# An antibody Fv against proteasome assembly chaperone 3, mutant by mutant

The target is proteasome assembly chaperone 3 from Rhizoctonia solani: METTPTASPFKITSHYTPSDTEGGHHIVSHITHLIDSYFIWVGGTVERPDSLQVPPPQAGGLLADNEANQQDSIPDSRSVEILVAQAMQTGSLAKDFSCAMPTTQISTPALGVPIFRSRDSDESLALSQRLARRFKKQIFLSLDIPVLIKTSGQTSYFMSQVEKHLLVTLRSFNNQ

The starting Fv is: VH: EVTLKESGPALVKPTQTLTLTCTFSGFSLSKSLAEVGWIRQPPGKALEWLANIYGNDIKLYNPSLKNRLTISKDTSKNQVVLTMTNMDPVDTATYYCARLSLFYADVWGQGTMVTVSS VL: DIQMTQSPSSLSASVGDRVTITCLASEDIDGELAWYQQKPGKAPKLLIYAASNLQSGVPSRFSGSGSGTDYTLTISSLQPEDFATYYCQQYFIIPYTFGGGTKVEIK

Backbone model:
Amino acid sequence: METTPTASPFKITSHYTPSDTEGGHHIVSHITHLIDSYFIWVGGTVERPDSLQVPPPQAGGLLADNEANQQDSIPDSRSVEILVAQAMQTGSLAKDFSCAMPTTQISTPALGVPIFRSRDSDESLALSQRLARRFKKQIFLSLDIPVLIKTSGQTSYFMSQVEKHLLVTLRSFNNQ
Amino acid sequence: EVTLKESGPALVKPTQTLTLTCTFSGFSLSKSLAEVGWIRQPPGKALEWLANIYGNDIKLYNPSLKNRLTISKDTSKNQVVLTMTNMDPVDTATYYCARLSLFYADVWGQGTMVTVSS
Amino acid sequence: DIQMTQSPSSLSASVGDRVTITCLASEDIDGELAWYQQKPGKAPKLLIYAASNLQSGVPSRFSGSGSGTDYTLTISSLQPEDFATYYCQQYFIIPYTFGGGTKVEIK
């Protein structure tokens, strides 16, 4: 799911991947598209996008028919934007934050710099380095792991879902 | 038990548009990063990835073919549809749909042979 | 695009033999490699994902190893049902690409 802002000097998109488990944390991200960089915030939420908006009309424009398809509906981009904005407001924008540079030169490893370190979490550095190498872009990554995920020992699973979310999302940008 | 089945024409003339439907059961694209893709295999040759679609409607295409490909889904019918325009005899292949697990295919359909000839 | 080079292109082996098939990627693929088995007239079947993880229901005589650009599929004791063509596939970057295949034939 993506959004395209109107009349913005920067392209900003919001993304949402529902959890595969009931009651699990959904992955949400906010991506600012810069010339050779992505500025990414990613976090988790238990909230769903459809709490604010009705589903968009289907092809054919019949809202009454759309009621039969609500359980299969793709959330509209505005609902995702609102959800992501709410998750960012209640989260931390700088708790675990790193920058990584693509190093395409030979055997040089991807350069990464933690901008903010958290005692509880330092996962953003390694992930930003992998993304920068894979997408050949500078990656600014702010990672906001929900406290319940950390305290319940689910950090590894959550991080695997975050990486999956970002891989699919970023690949879709390069496939436009 | 997860199954997928491809359907569509066995014969297509050059320049025509191919439409293939994958009908599947045992899983749903209503879930998050559930993923169905298309892979083809020319007779006696290697496999070639074509396109993927996710439950959240993200779509990925082979860049060499992306101007010719469209993938879509109908979650309520458990169907994925691939359309490929401007068919050419080099496109003669067996076309497979598959359930994917983060880009690799863990369950395949039986495949459908599509021949492109005048 | 990442090119996947399999070797050998074919081999002959007897039941009970240890068989090794290699797959070389043109760039580092960070272990994002799958192995498939395909019998004539049939769809491919996943054997190995993430270079070394055995797919459920696949016999333990199959194993995968490797990292970086070099990957190997090993069949420790070849069985009659293992005569097939084997393909590697990288899923590190788009387009996902397959090796040319290795046909394993009965001697």

Antibody residues are labelled HC or LC for the heavy or light chain, and unlabelled residues belong to the target. Numbering runs sequentially along each chain. All structures and binding effects described here come from prediction, and none has been measured.

The site centres on a helical stretch from K164 to N175, where hydrophobic L167 and V168 lie between basic K164 and R171. In the starting model, CDR-H2 and CDR-H3 cover this surface, CDR-H1 reaches T17 and P18, and the light chain faces R133, R134 and R171. Each mutant is compared with its parent, the best design so far.

## HC Y54D

HC Y54, in CDR-H2, rests against V168. With aspartate in its place, the mutant ranks far lower than the parent. The complex cannot be modelled reliably, so the new contacts are unknown, but a small charged group is probably a poor partner for valine.

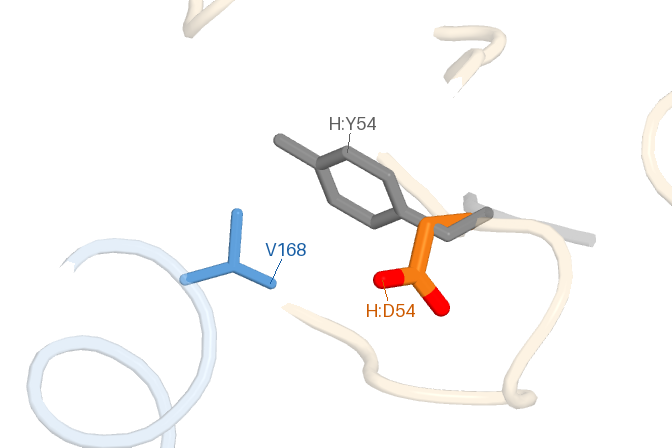
HC Y54D beside target V168, with the old side chain in gray, the new one in orange and the target in blue. In every panel, a dashed line is a polar contact in that particular model; the text goes by what most predictions agree on, which may be fewer bonds.

## HC L33D, LC F92W and LC Y96W

HC L33 in CDR-H1 touches T17 and K164. In CDR-L3, LC F92 lies against R134 and hydrogen-bonds through its backbone to R134 and R171, while LC Y96 hydrogen-bonds to R171. Together the mutations are predicted to be harmless but bring no gain, so the parent stays.

HC D33 forms a salt bridge with K164 but sits near the like charge of D20. LC W92 loses the backbone bond to R134, and LC W96 trades its hydrogen bond for packing against R171. Elsewhere, HC N56 gains a bond to T17 and HC F103 leaves R171. Gains and losses may simply cancel.

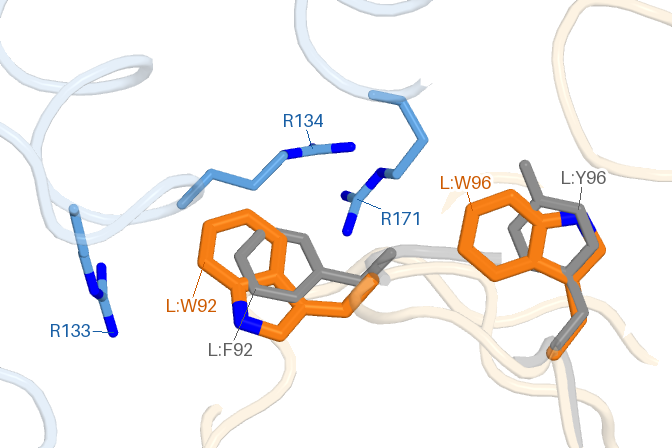
LC F92W and LC Y96W with target R133, R134 and R171.

## LC Y91E

LC Y91 in CDR-L3 hydrogen-bonds to R171 through its backbone. Glutamate here is predicted to be harmful, and no dependable binding geometry emerges. A backbone bond does not itself require tyrosine, so the contact leaves the result unexplained; perhaps the ring supports the loop's shape.

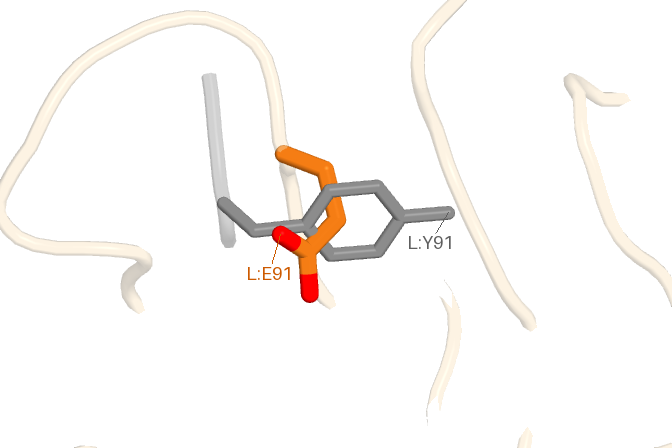
LC Y91E, with no target residue near enough to be drawn.

## HC Y54L

This mutation replaces the HC Y54 ring on V168 with leucine. The mutant ranks far lower, and its placement on the target is uncertain. Since leucine and aspartate both fare badly, hydrophobicity alone seems insufficient, and the reach or flat shape of tyrosine may matter.

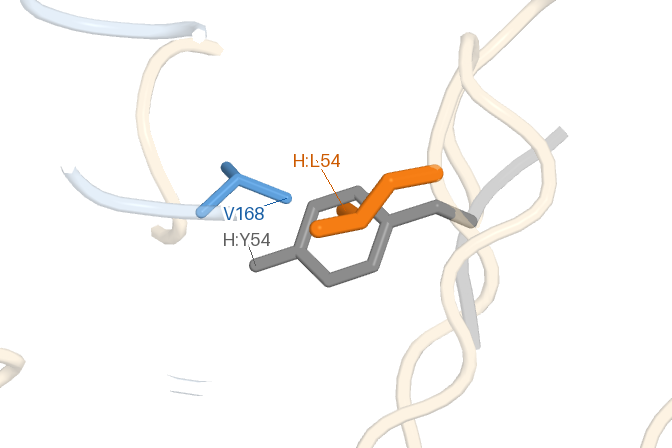
HC Y54L next to target V168.

## HC S32Y, HC Y54N and HC L102F

HC S32 in CDR-H1 touches P18 and hydrogen-bonds to its backbone, HC Y54 covers V168, and HC L102 in CDR-H3 leans on K164. The combination ranks lower and gives no trustworthy model of the complex. Given the earlier mutants, losing HC Y54 is a plausible cause, though its effect cannot be separated from the others.

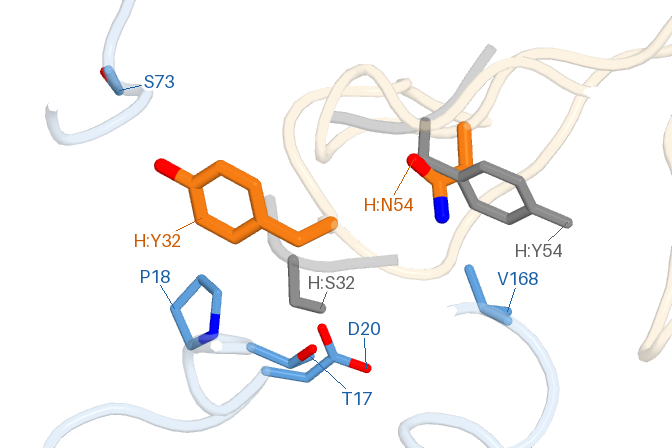
HC S32Y and HC Y54N with target T17, P18, D20, S73 and V168.

## HC G55R

HC G55 in CDR-H2 has no side chain and makes no consistent contact with the target. The arginine mutant ranks higher and becomes the parent.

HC R55 lies along T17 and hydrogen-bonds to Q161 and the P18 backbone. The Fv also shifts: HC S32 moves from P18 to D72, and HC L33 leaves K164 and picks up P18 and D20. The likely benefit is a long hydrogen-bond donor that spans the gap between the target's N-terminal segment and its helix.

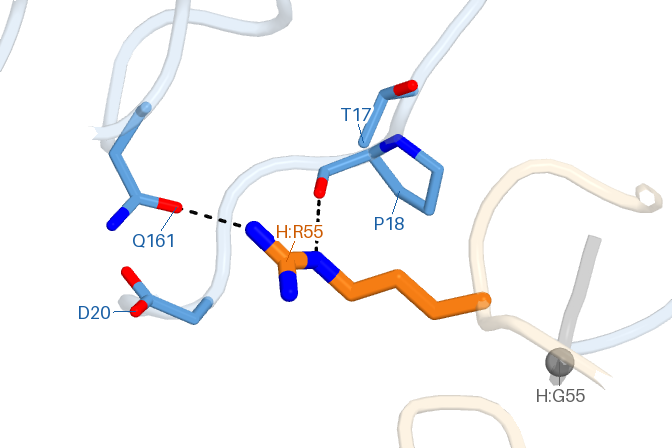
HC G55R among target T17, P18, D20 and Q161.

## HC R55F, HC L102M and LC E32K

In the new parent, HC R55 links T17, P18 and Q161, HC L102 only grazes K164, L167 and V168, and LC E32 in CDR-L1 forms a salt bridge with R134. This set is predicted to be very harmful, and the model settles on no clear arrangement. Phenylalanine cannot make the arginine's hydrogen bonds, and lysine would put a positive charge by R134. Either could contribute, as could the methionine.

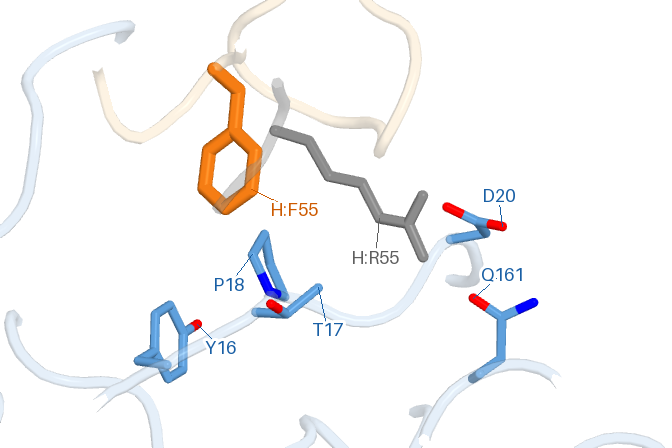
HC R55F with target Y16, T17, P18, D20 and Q161.

## HC N56I

HC N56 in CDR-H2 sits against T17 and hydrogen-bonds to it. With isoleucine, the design ranks lower. The new side chain touches Y16 and P18 instead, and this nonpolar contact apparently fails to repay the lost hydrogen bond.

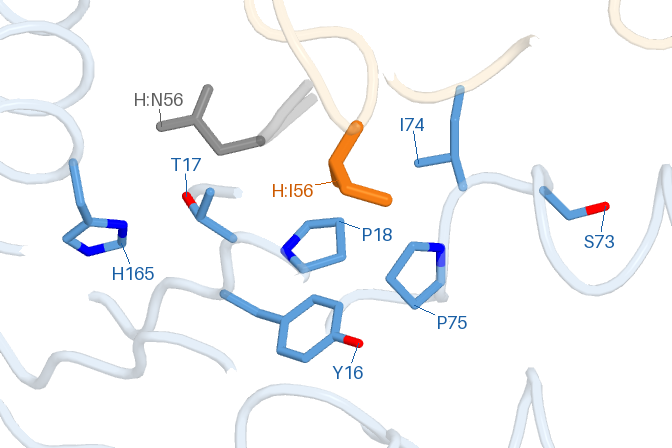
HC N56I and its target neighbours, including Y16, T17 and P18.

## HC S32A, LC I93S and LC I94L

HC S32 now contacts D72. In CDR-L3, LC I93 brushes R171 and LC I94 packs against it. The combination is predicted to be helpful, and all three mutations are carried forward.

HC A32 has no persistent target contact, LC S93 just reaches R134, and LC L94 settles against N175. Leucine's different branching may suit the end of the helix, but the contacts offer no clear explanation, and no single mutation can take the credit.

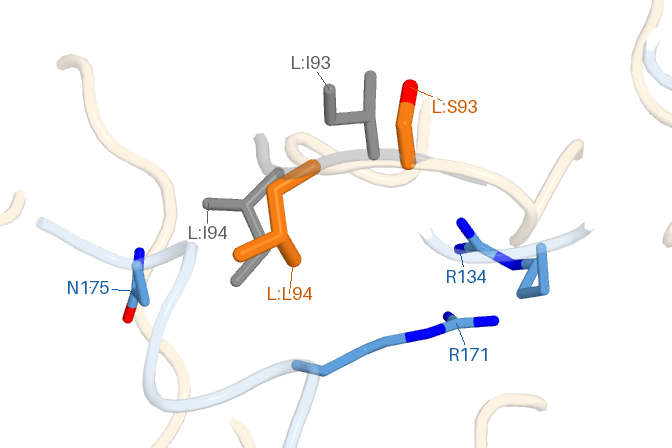
LC I94L and LC I93S with target R134, R171 and N175.

## HC R55E

HC R55 lies over T17 and P18, still bonded to Q161 and the P18 backbone. Reversing its charge gives a mutant that ranks lower.

HC E55 retains only the packing against P18. As the Fv shifts, HC A32 gains a backbone bond to D20 and HC L33 meets T17 and K164, while HC I58 loses T169 and S172. Glutamate is shorter and cannot donate a hydrogen bond to a backbone carbonyl, which probably explains the drop.

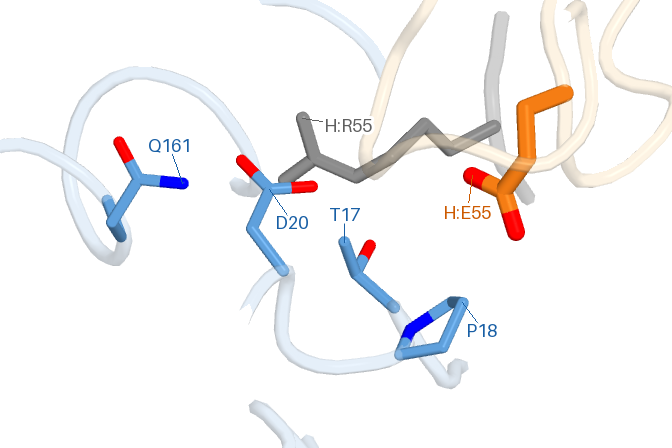
HC R55E with target T17, P18, D20 and Q161.

## LC D30W

LC D30 in CDR-L1 forms a salt bridge with R133. The tryptophan mutant ranks about level with the parent and is not kept. Its ring lies against R133, and framework residue HC K66 gains a contact with Q176. Aromatic packing on the arginine seems to compensate for the lost charge pair.

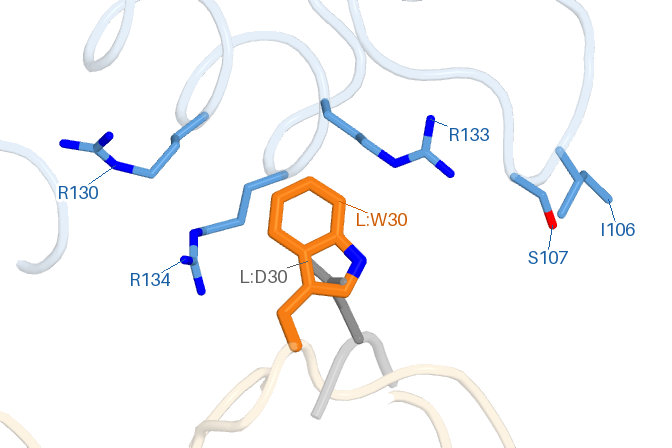
LC D30W near target I106, S107, R130, R133 and R134.

## HC R55W, HC L102F and LC L94V

The parent has HC R55 across T17, P18 and Q161, HC L102 on K164, and LC L94 on N175. Changing all three is predicted to be strongly harmful.

HC W55 still covers T17 and P18 but makes neither of the arginine's hydrogen bonds. HC F102 stays on K164, and the shorter LC V94 scarcely reaches N175. The Fv moves, breaking the bond from HC N56 to T17 and the contact of HC I58 with T169. Lost polar contacts in CDR-H2 would fit the HC R55E result, although the other mutations may add to the cost.

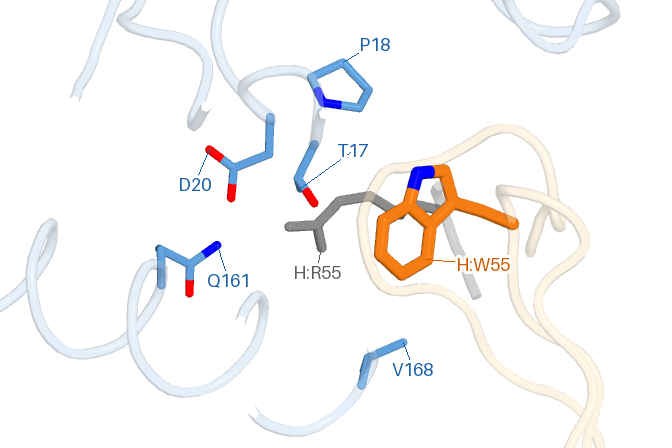
HC R55W with target T17, P18, D20, Q161 and V168.

## HC L102W

Here HC L102, resting on K164, is changed alone. Tryptophan ranks higher, and this mutant becomes the parent. The indole keeps K164 and extends to S160, E163 and L167. Its broad face probably helps by covering neighbouring turns of the helix, where leucine and phenylalanine pack firmly only against K164.

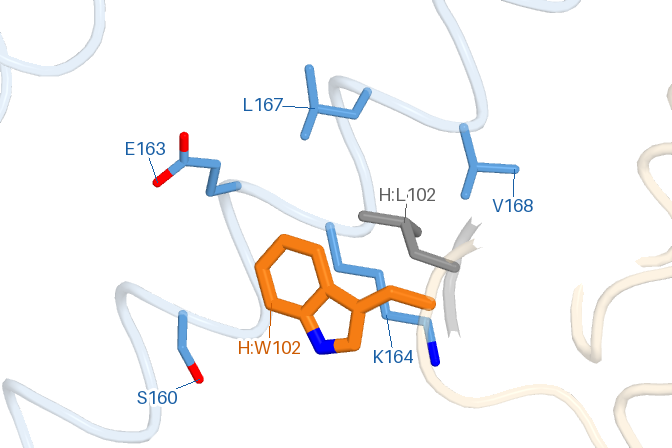
HC L102W against target S160, E163, K164, L167 and V168.

## LC F92W

LC F92 now touches I106 and R134, with backbone hydrogen bonds to R134 and R171. On its own, tryptophan is predicted to be harmless but no improvement, and the parent stands. LC W92 keeps the backbone bonds and exchanges I106 for R133, while LC D28 gains a salt bridge with R133. Either ring appears to serve, consistent with the earlier mutant containing LC F92W.

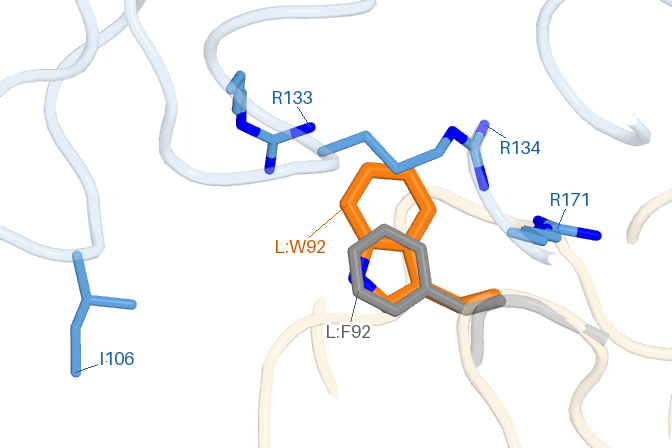
LC F92W with target I106, R133, R134 and R171.

## The resulting design

The best design carries HC S32A, HC G55R, HC L102W, LC I93S and LC I94L. It ranks far higher than the starting Fv, and its interface is predicted with confidence.

Its sequence is: VH: EVTLKESGPALVKPTQTLTLTCTFSGFSLSKALAEVGWIRQPPGKALEWLANIYRNDIKLYNPSLKNRLTISKDTSKNQVVLTMTNMDPVDTATYYCARLSWFYADVWGQGTMVTVSS VL: DIQMTQSPSSLSASVGDRVTITCLASEDIDGELAWYQQKPGKAPKLLIYAASNLQSGVPSRFSGSGSGTDYTLTISSLQPEDFATYYCQQYFSLPYTFGGGTKVEIK

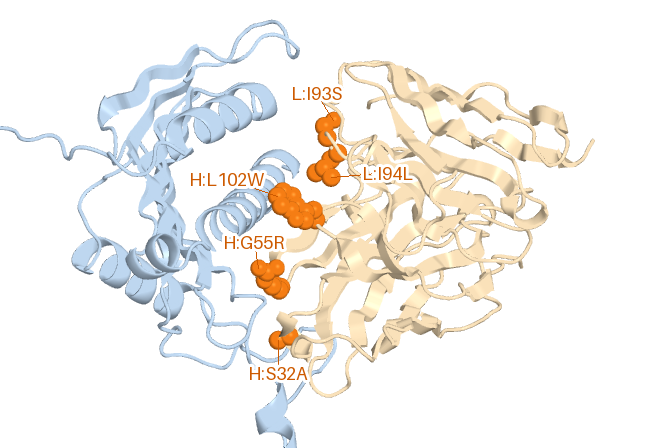
The whole final complex, with the target in pale blue, the Fv in pale orange and side chains that differ from the start as orange spheres.

## What this target wants from a binder

Along the helix, the predictions favor aromatic side chains: HC Y54 on V168, HC W102 across S160, E163, K164 and L167, and the unvaried HC F103 on L167, V168 and R171. Beside that patch they favor hydrogen-bonding groups, with HC R55 reaching Q161 and the P18 backbone, and HC N56 holding T17. Arginine is preferred at HC 55 even though K164 is close by in the final model, so opposite charge alone is a poor guide there.

The light chain meets the target's arginines with acids and backbone carbonyls. LC E32 pairs with R134 and R171, LC D30 pairs with R133, and LC Y96 joins the backbones of LC Y91 and LC F92 around R171. Tryptophan is tolerated at LC 30 and LC 92 without predicted gain. LC L94 on N175 is favored as part of a set with HC A32 and LC S93.

The predictions argue against aspartate or leucine at HC 54, giving up the hydrogen bonds at HC 55 or HC 56, and glutamate at LC 91. Lysine at LC 32 also looks unwise, although it appears only alongside other mutations.